Substitutions in a nanobody against a Neisseria DUF4156 protein

The target is the DUF4156 domain-containing protein from Neisseria sp. 3986: MMIRKPLLLLAAAAGLTACANNQTKLGTSGSQLSEIRYICIIDNPKAAQPELSSRIAQALQQNGIDSETVSLPAQRKRLYEKECQYNLRYSTAGNAQSLTQMSVLIRTPDHPVASLRYRPDPSDNVQQQIDNVIARLLMKQ

The starting nanobody, numbered sequentially like the target, is: DVQLQESGGGLVQAGGSLRLSCAASGSISSLYIVGWWRQAPGKEREFVARIVNLDTITLADSVKGRFTISIDSAENTLALQMNRLKPEDTAVYYCFATSEKAYWGQGTQVTVSS

Predicted complex (target, then binder):
Amino acid sequence: MMIRKPLLLLAAAAGLTACANNQTKLGTSGSQLSEIRYICIIDNPKAAQPELSSRIAQALQQNGIDSETVSLPAQRKRLYEKECQYNLRYSTAGNAQSLTQMSVLIRTPDHPVASLRYRPDPSDNVQQQIDNVIARLLMKQ
Amino acid sequence: DVQLQESGGGLVQAGGSLRLSCAASGSISSLYIVGWWRQAPGKEREFVARIVNLDTITLADSVKGRFTISIDSAENTLALQMNRLKPEDTAVYYCFATSEKAYWGQGTQVTVSS
Repeated sequence: MMIRKPLLLLAAAAGLTACANNQTKLGTSGSQLSEIRYICIIDNPKAAQPELSSRIAQALQQNGIDSETVSLPAQRKRLYEKECQYNLRYSTAGNAQSLTQMSVLIRTPDHPVASLRYRPDPSDNVQQQIDNVIARLLMKQ
Repeated sequence: DVQLQESGGGLVQAGGSLRLSCAASGSISSLYIVGWWRQAPGKEREFVARIVNLDTITLADSVKGRFTISIDSAENTLALQMNRLKPEDTAVYYCFATSEKAYWGQGTQVTVSS
């Protein structure tokens, strides 16, 4: 029974190391990440912070990526147009005063390109938190 | 963490020139993206210029032909040369950099009098 006890303890410790959310995960189309120059941001009105799509657009521009915001369902047709071959989805956890997590996914209609689950530093303001998410997402692997 | 500090702001008459500098606590050439934003009172931040991967320069349309962005490797600084300044260029100018996260300076005031 000796081997199972050490494995359970290692599993608990591995659980802590497996929570490194600030690492970009490349998807099936991950090789396309460095080629992206335009992204269609899908607005999420349920996100905890107001104007997150605008803040994401600003952070993308810092990284040399132009963007537009697309509101669903009204602008669903836009997502099929060539300029929107890449889209960005985002979600948040926490509330308006305490953003505890932000998740970002870049994809094509068919395949994921890159994703990141980010734990913001609570001492940063919201725009700095978003700037950090986008910088980390796009960081050269 | 990288610390960024701007200098070179001040008061200048329209048509004049200023050169802004941004010093970095680490090697500036190791930062993938570096650049400048500005913010005028009551306005949102406006992109001015950036360098990506030490070779790809982008300037905002409003400053093309007047502003030049460069890296001085010997001084380990990012520079913004601003010529033919207009009152509309009056703003706080911020140095920025990105690598594993986004870094910002505290800003330097540029005031262009008519």

All structures and outcomes here are computed predictions, untested by experiment.

1. Binder Ser30 in CDR1 and Asn53 in CDR2 have no stable target contacts. Should a design with S30D and N53K bind worse than the start? No, it is predicted to bind better and becomes the baseline. Neither new residue makes a steady contact, so the gain is unexplained. Elsewhere, binder Trp37 gains a hydrogen bond to target Gln62, while binder Trp104 loses one to target Asp131.

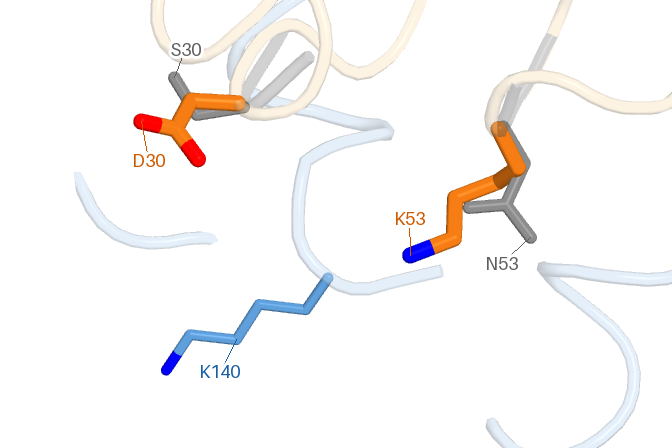
N53K and S30D near target Lys140, with old side chains gray, new ones orange and target residues blue. Dashes in these pictures mark polar contacts in a single prediction; the text goes by what most predictions agree on, which may be fewer bonds.

2. Binder Ile33 in CDR1 rests against target Asn63, while CDR2's Lys53 and Leu54 have no lasting contacts. How do I33V, K53N and L54S change binding? They boost predicted binding and are carried forward. Val33 still meets Asn63, Ser54 has no steady partner, and Asn53 hydrogen-bonds to target Lys140. Binder Glu100 reaches target Arg136, though binder Trp37 and Arg45 lose polar contacts. A neutral amide may suit Lys140 better than another positive charge, but no substitution is isolated.

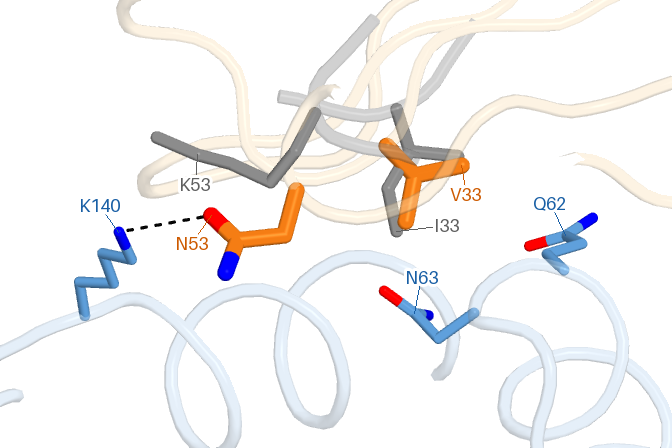
I33V and K53N with target Gln62, Asn63 and Lys140.

3. Binder Leu31 in CDR1 makes no steady contact. If the baseline acquires L31F, which way does binding move? Upward, the prediction says, so Phe31 is kept. It only grazes target Lys140, but binder Thr98 gains a hydrogen bond to target Asn63. The ring may help indirectly by settling the loops.

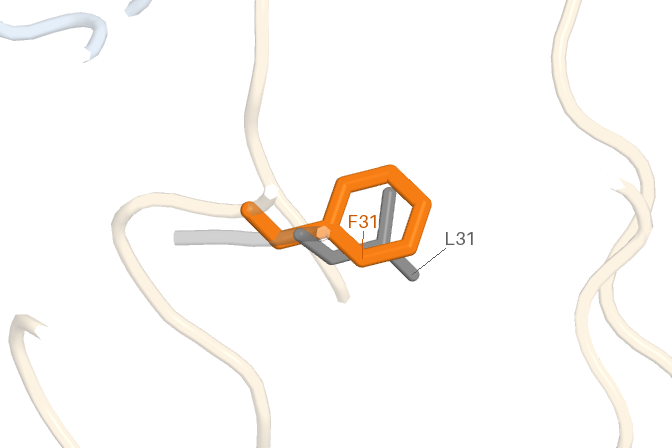
L31F, with no target residue close enough to draw.

4. In the binder's CDR3, Phe96 lies against target Gln62, Ser99 brushes Ala135, Arg136 and Met139, and Glu100 leans on the last two. Does a design with F96V, S99D and E100D gain or lose affinity? It loses much of its predicted affinity and is dropped. No reliable pose emerges. Shortening two contacting side chains could strip away packing, although the added charge at 99 may also matter.

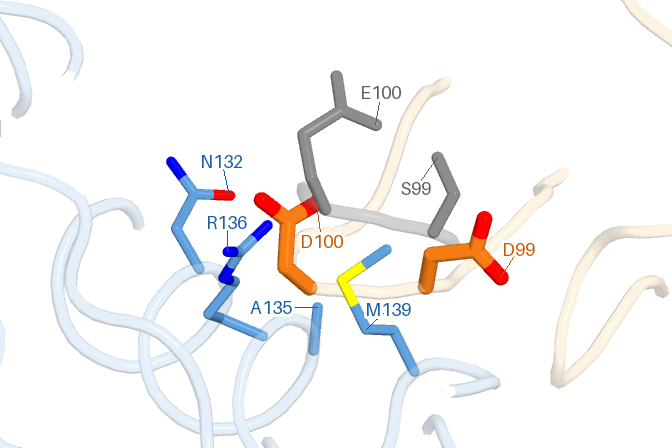
S99D and E100D laid onto the earlier pose, with target Asn132, Ala135, Arg136 and Met139.

5. Binder Asn53 now just skims target Ser34 and Lys140, and Lys101 in CDR3 contacts target Asn132. With N53D and K101Q, is binding tightened or loosened? Greatly loosened, by the look of the prediction, so the baseline stands. The binder has no dependable placement. Both substitutions make it more negative, which might seem to suit Lys140, but which does the harm is unclear.

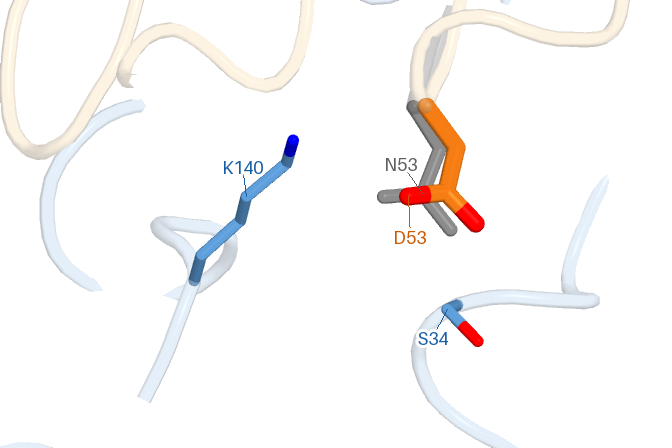
N53D laid onto the earlier pose, with target Ser34 and Lys140.

6. Binder Val33 sits against target Asn63. Is a colleague right that V33F should bind more poorly than the baseline? Yes, much more poorly in the prediction, and Val33 stays. No convincing complex forms. Since both isoleucine and valine fit here, the space probably suits a compact branched side chain and cannot hold a ring.

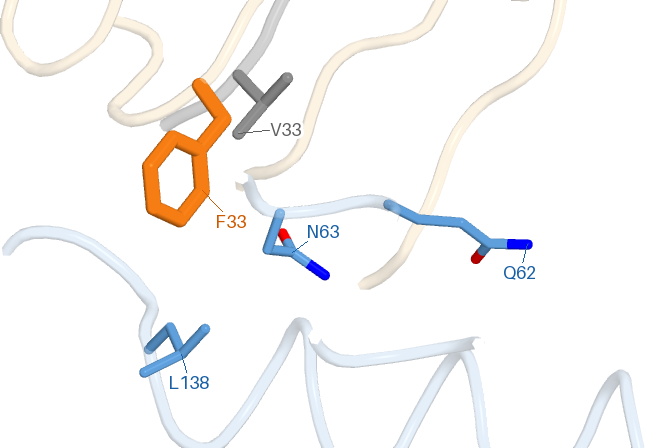
V33F with target Gln62, Asn63 and Leu138.

7. Binder Asn53 lightly touches target Ser34 and Lys140, Glu100 meets Arg136 and Met139, and Lys101 meets Asn132. Should N53G, E100S and K101H together weaken binding? Yes, predicted binding falls far below the baseline, and they are discarded. The pose is uncertain. Serine and histidine may lack the reach that glutamate and lysine have along the target's helix, and glycine could loosen CDR2.

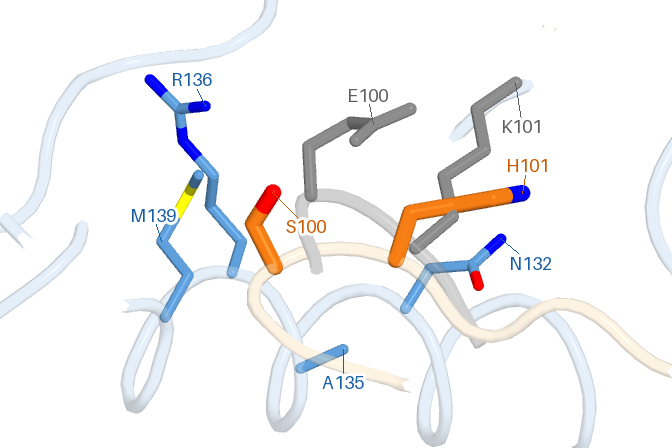
E100S and K101H laid onto the earlier pose, with target Asn132, Ala135, Arg136 and Met139.

8. Binder Tyr32 in CDR1 lies against target Asn63 and Leu138. What does Y32S do to binding? It erodes predicted binding and is rejected. Ser32 holds no steady contact and the pose moves. Binder Val33 and Thr98 lose target Asn63, and binder Ser29 loses its backbone hydrogen bond to target Lys140. Binder Trp37 and Arg45 regain polar contacts, evidently too little compensation. The tyrosine ring probably braces CDR1 against the target.

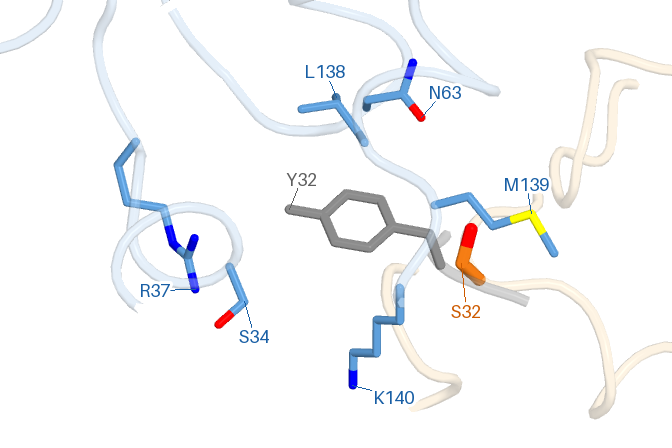
Y32S with target residues including Asn63, Leu138 and Lys140.

9. Binder Tyr32 contacts target Asn63 and Leu138, while Ser99 grazes Ala135, Arg136 and Met139. Were the baseline to acquire Y32S and S99M together, where would binding go? Downward, according to the model, so neither is kept. Ser32 again lacks a partner, the same hydrogen bonds from binder Ser29 and Thr98 disappear, and Met99 merely brushes target Ala135 and Met139. Losing the ring is probably enough to explain the decline.

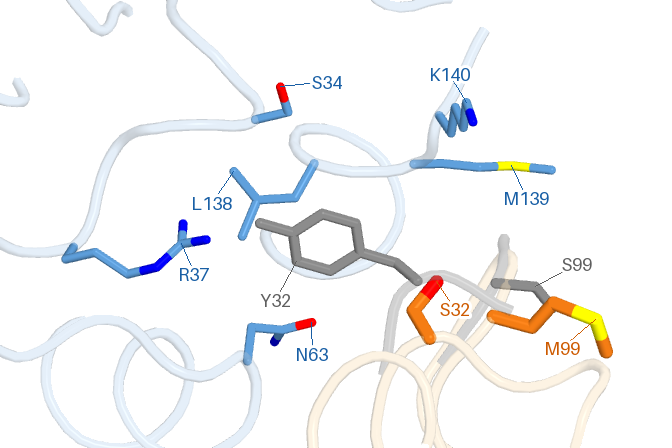
Y32S and S99M with target residues including Asn63, Leu138 and Met139.

10. Binder Thr98 in CDR3 hydrogen-bonds to target Asn63 and nestles against Ala135. Does the T98N design gain or lose affinity? It loses predicted affinity, and Thr98 remains. Asn98 keeps both contacts, and binder Asn53 even gains a hydrogen bond to target Lys140, so contacts do not explain the loss. Threonine's branched shape may simply fit better.

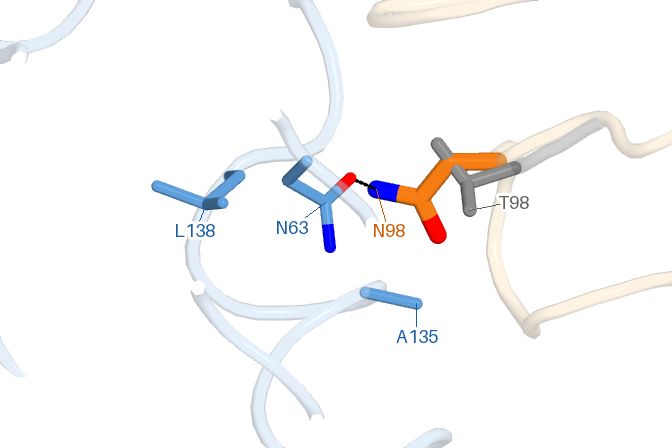
T98N with target Asn63, Ala135 and Leu138.

11. Binder Asn53 has only glancing contact with target Ser34 and Lys140. Does N53I tighten or loosen binding? It loosens modelled binding sharply and is set aside. Ile53 finds no steady partner and the binder shifts: its Tyr32 trades target Leu138 for Met139, and its Ser29 lets go of target Lys140. Lysine was tolerated here earlier, so this polar edge may disfavor a branched, greasy side chain.

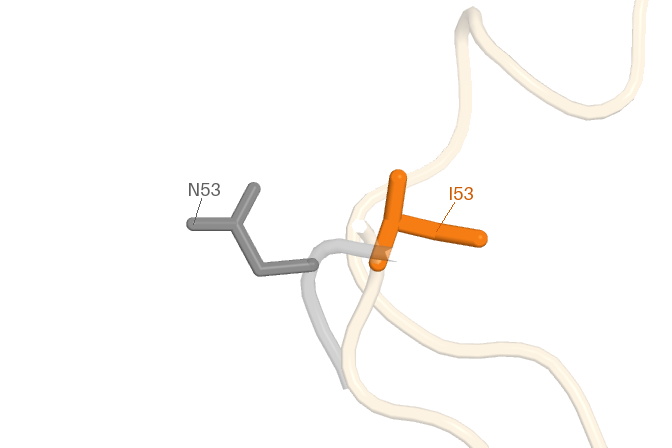
N53I with the old binder laid onto the new pose and no target residue near enough to draw.

12. Binder Val33 touches target Asn63, Ser54 now hydrogen-bonds to Lys140, and Glu100 rests on Arg136 and Met139. Is it true that V33R, S54G and E100T should give poorer binding? Yes, far poorer as computed, so the baseline is unchanged. No trustworthy pose is found. Arginine may crowd position 33 as phenylalanine seemed to, but losing a hydroxyl at 54 and an acid at 100 could also contribute.

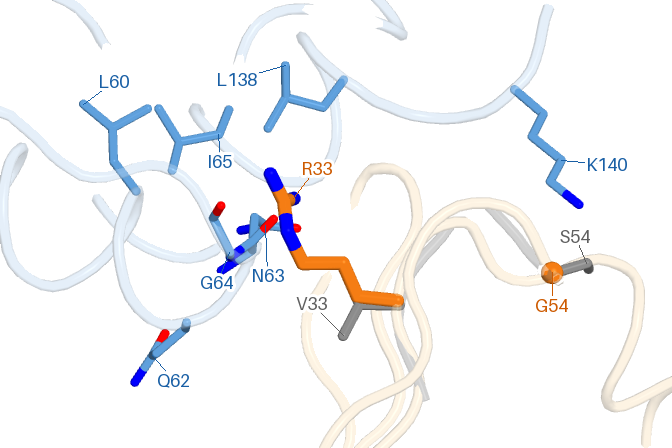
V33R and S54G laid onto the earlier pose, with target residues including Asn63, Leu138 and Lys140.

13. Binder Ser99 skims target Ala135, Arg136 and Met139, and Glu100 lies along the latter two. Should a design with S99N and E100Q bind worse than the baseline? Yes, it is expected to bind much worse and is not retained. Its placement is unresolved. Glutamine preserves glutamate's length, hinting that negative charge matters near Arg136, though Asn99 could equally be responsible.

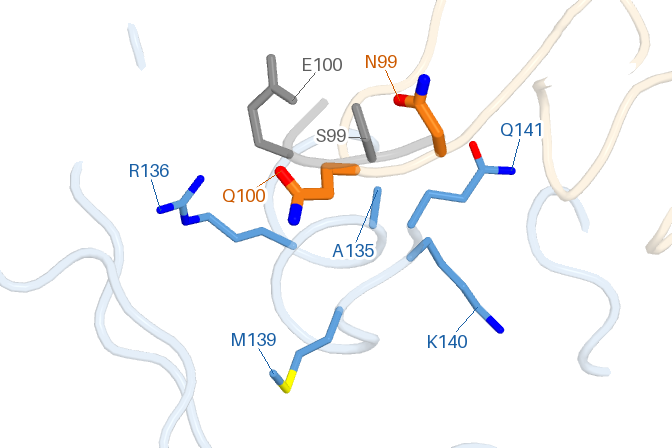
E100Q and S99N with target residues including Ala135, Arg136 and Met139.

14. Binder Thr58 in CDR2 has no stable target contact. How does T58D affect binding? It strengthens predicted binding, and this design becomes the baseline. Asp58 only brushes target Gly64, which hardly explains the gain. Longer-range attraction to basic target residues such as Arg37 is one possibility.

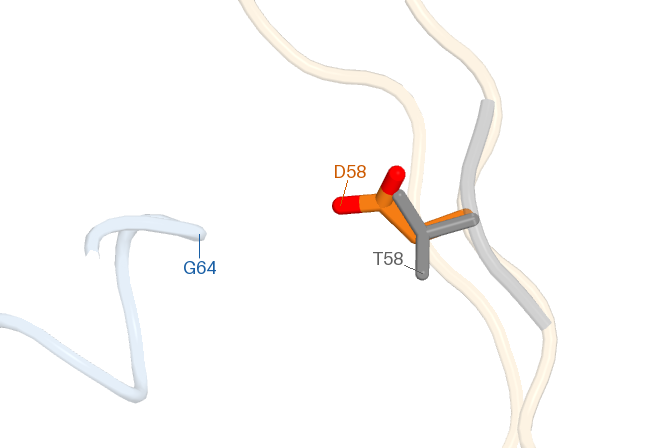
T58D with target Gly64.

15. Binder Tyr32 rests on target Asn63 and Leu138, and Ser54 hydrogen-bonds to Lys140. If the baseline acquires Y32W and S54L, which way does binding move? Steeply downward in the prediction, so both are dropped. Trp32 keeps tyrosine's partners and also reaches target Lys140, but Leu54 has no steady contact, and binder Ser29 loses its hydrogen bond to Lys140. Extra packing apparently cannot replace those polar bonds, though neither substitution is tested alone.

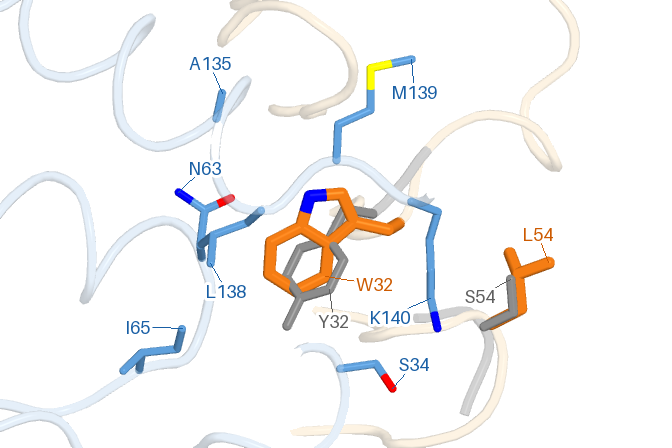
Y32W and S54L with target residues including Asn63, Leu138 and Lys140.

The best overall is design 14, predicted to bind far better than the start through a confidently modelled interface. It carries S30D, L31F, I33V, L54S and T58D, with position 53 back to asparagine: DVQLQESGGGLVQAGGSLRLSCAASGSISDFYVVGWWRQAPGKEREFVARIVNSDTIDLADSVKGRFTISIDSAENTLALQMNRLKPEDTAVYYCFATSEKAYWGQGTQVTVSS

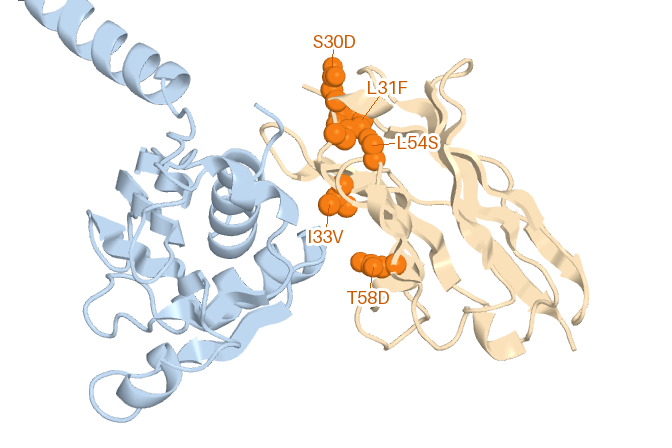
The final complex, with the target pale blue, the binder pale orange and side chains that differ from the start as orange spheres.

The predictions favor a binder that closely surrounds target Asn63, with tyrosine at 32 also covering target Leu138, compact valine at 33, and threonine at 98 supplying a hydrogen bond. Beside these, binder Trp37 and Phe96 cover target Gln62, and binder Arg50 bonds to the backbone of target Gln61.

At the target's basic edge they favor polar partners: the binder's Ser29 backbone and Ser54 for Lys140, and its Thr56 for Arg37. Asn53 is preferred in that loop, and Asp58 and Phe31 help despite little direct contact. Along the target helix bearing Asn132 and Arg136, they favor keeping the binder's long, charged Glu100 and Lys101, though these were only changed alongside other residues. Backbone hydrogen bonds from binder Glu100 and Ala102 also hold that helix.

The predictions disfavor bulk at binder position 33, loss of the ring at 32, isoleucine at 53, asparagine at 98, and replacing several CDR3 residues at once.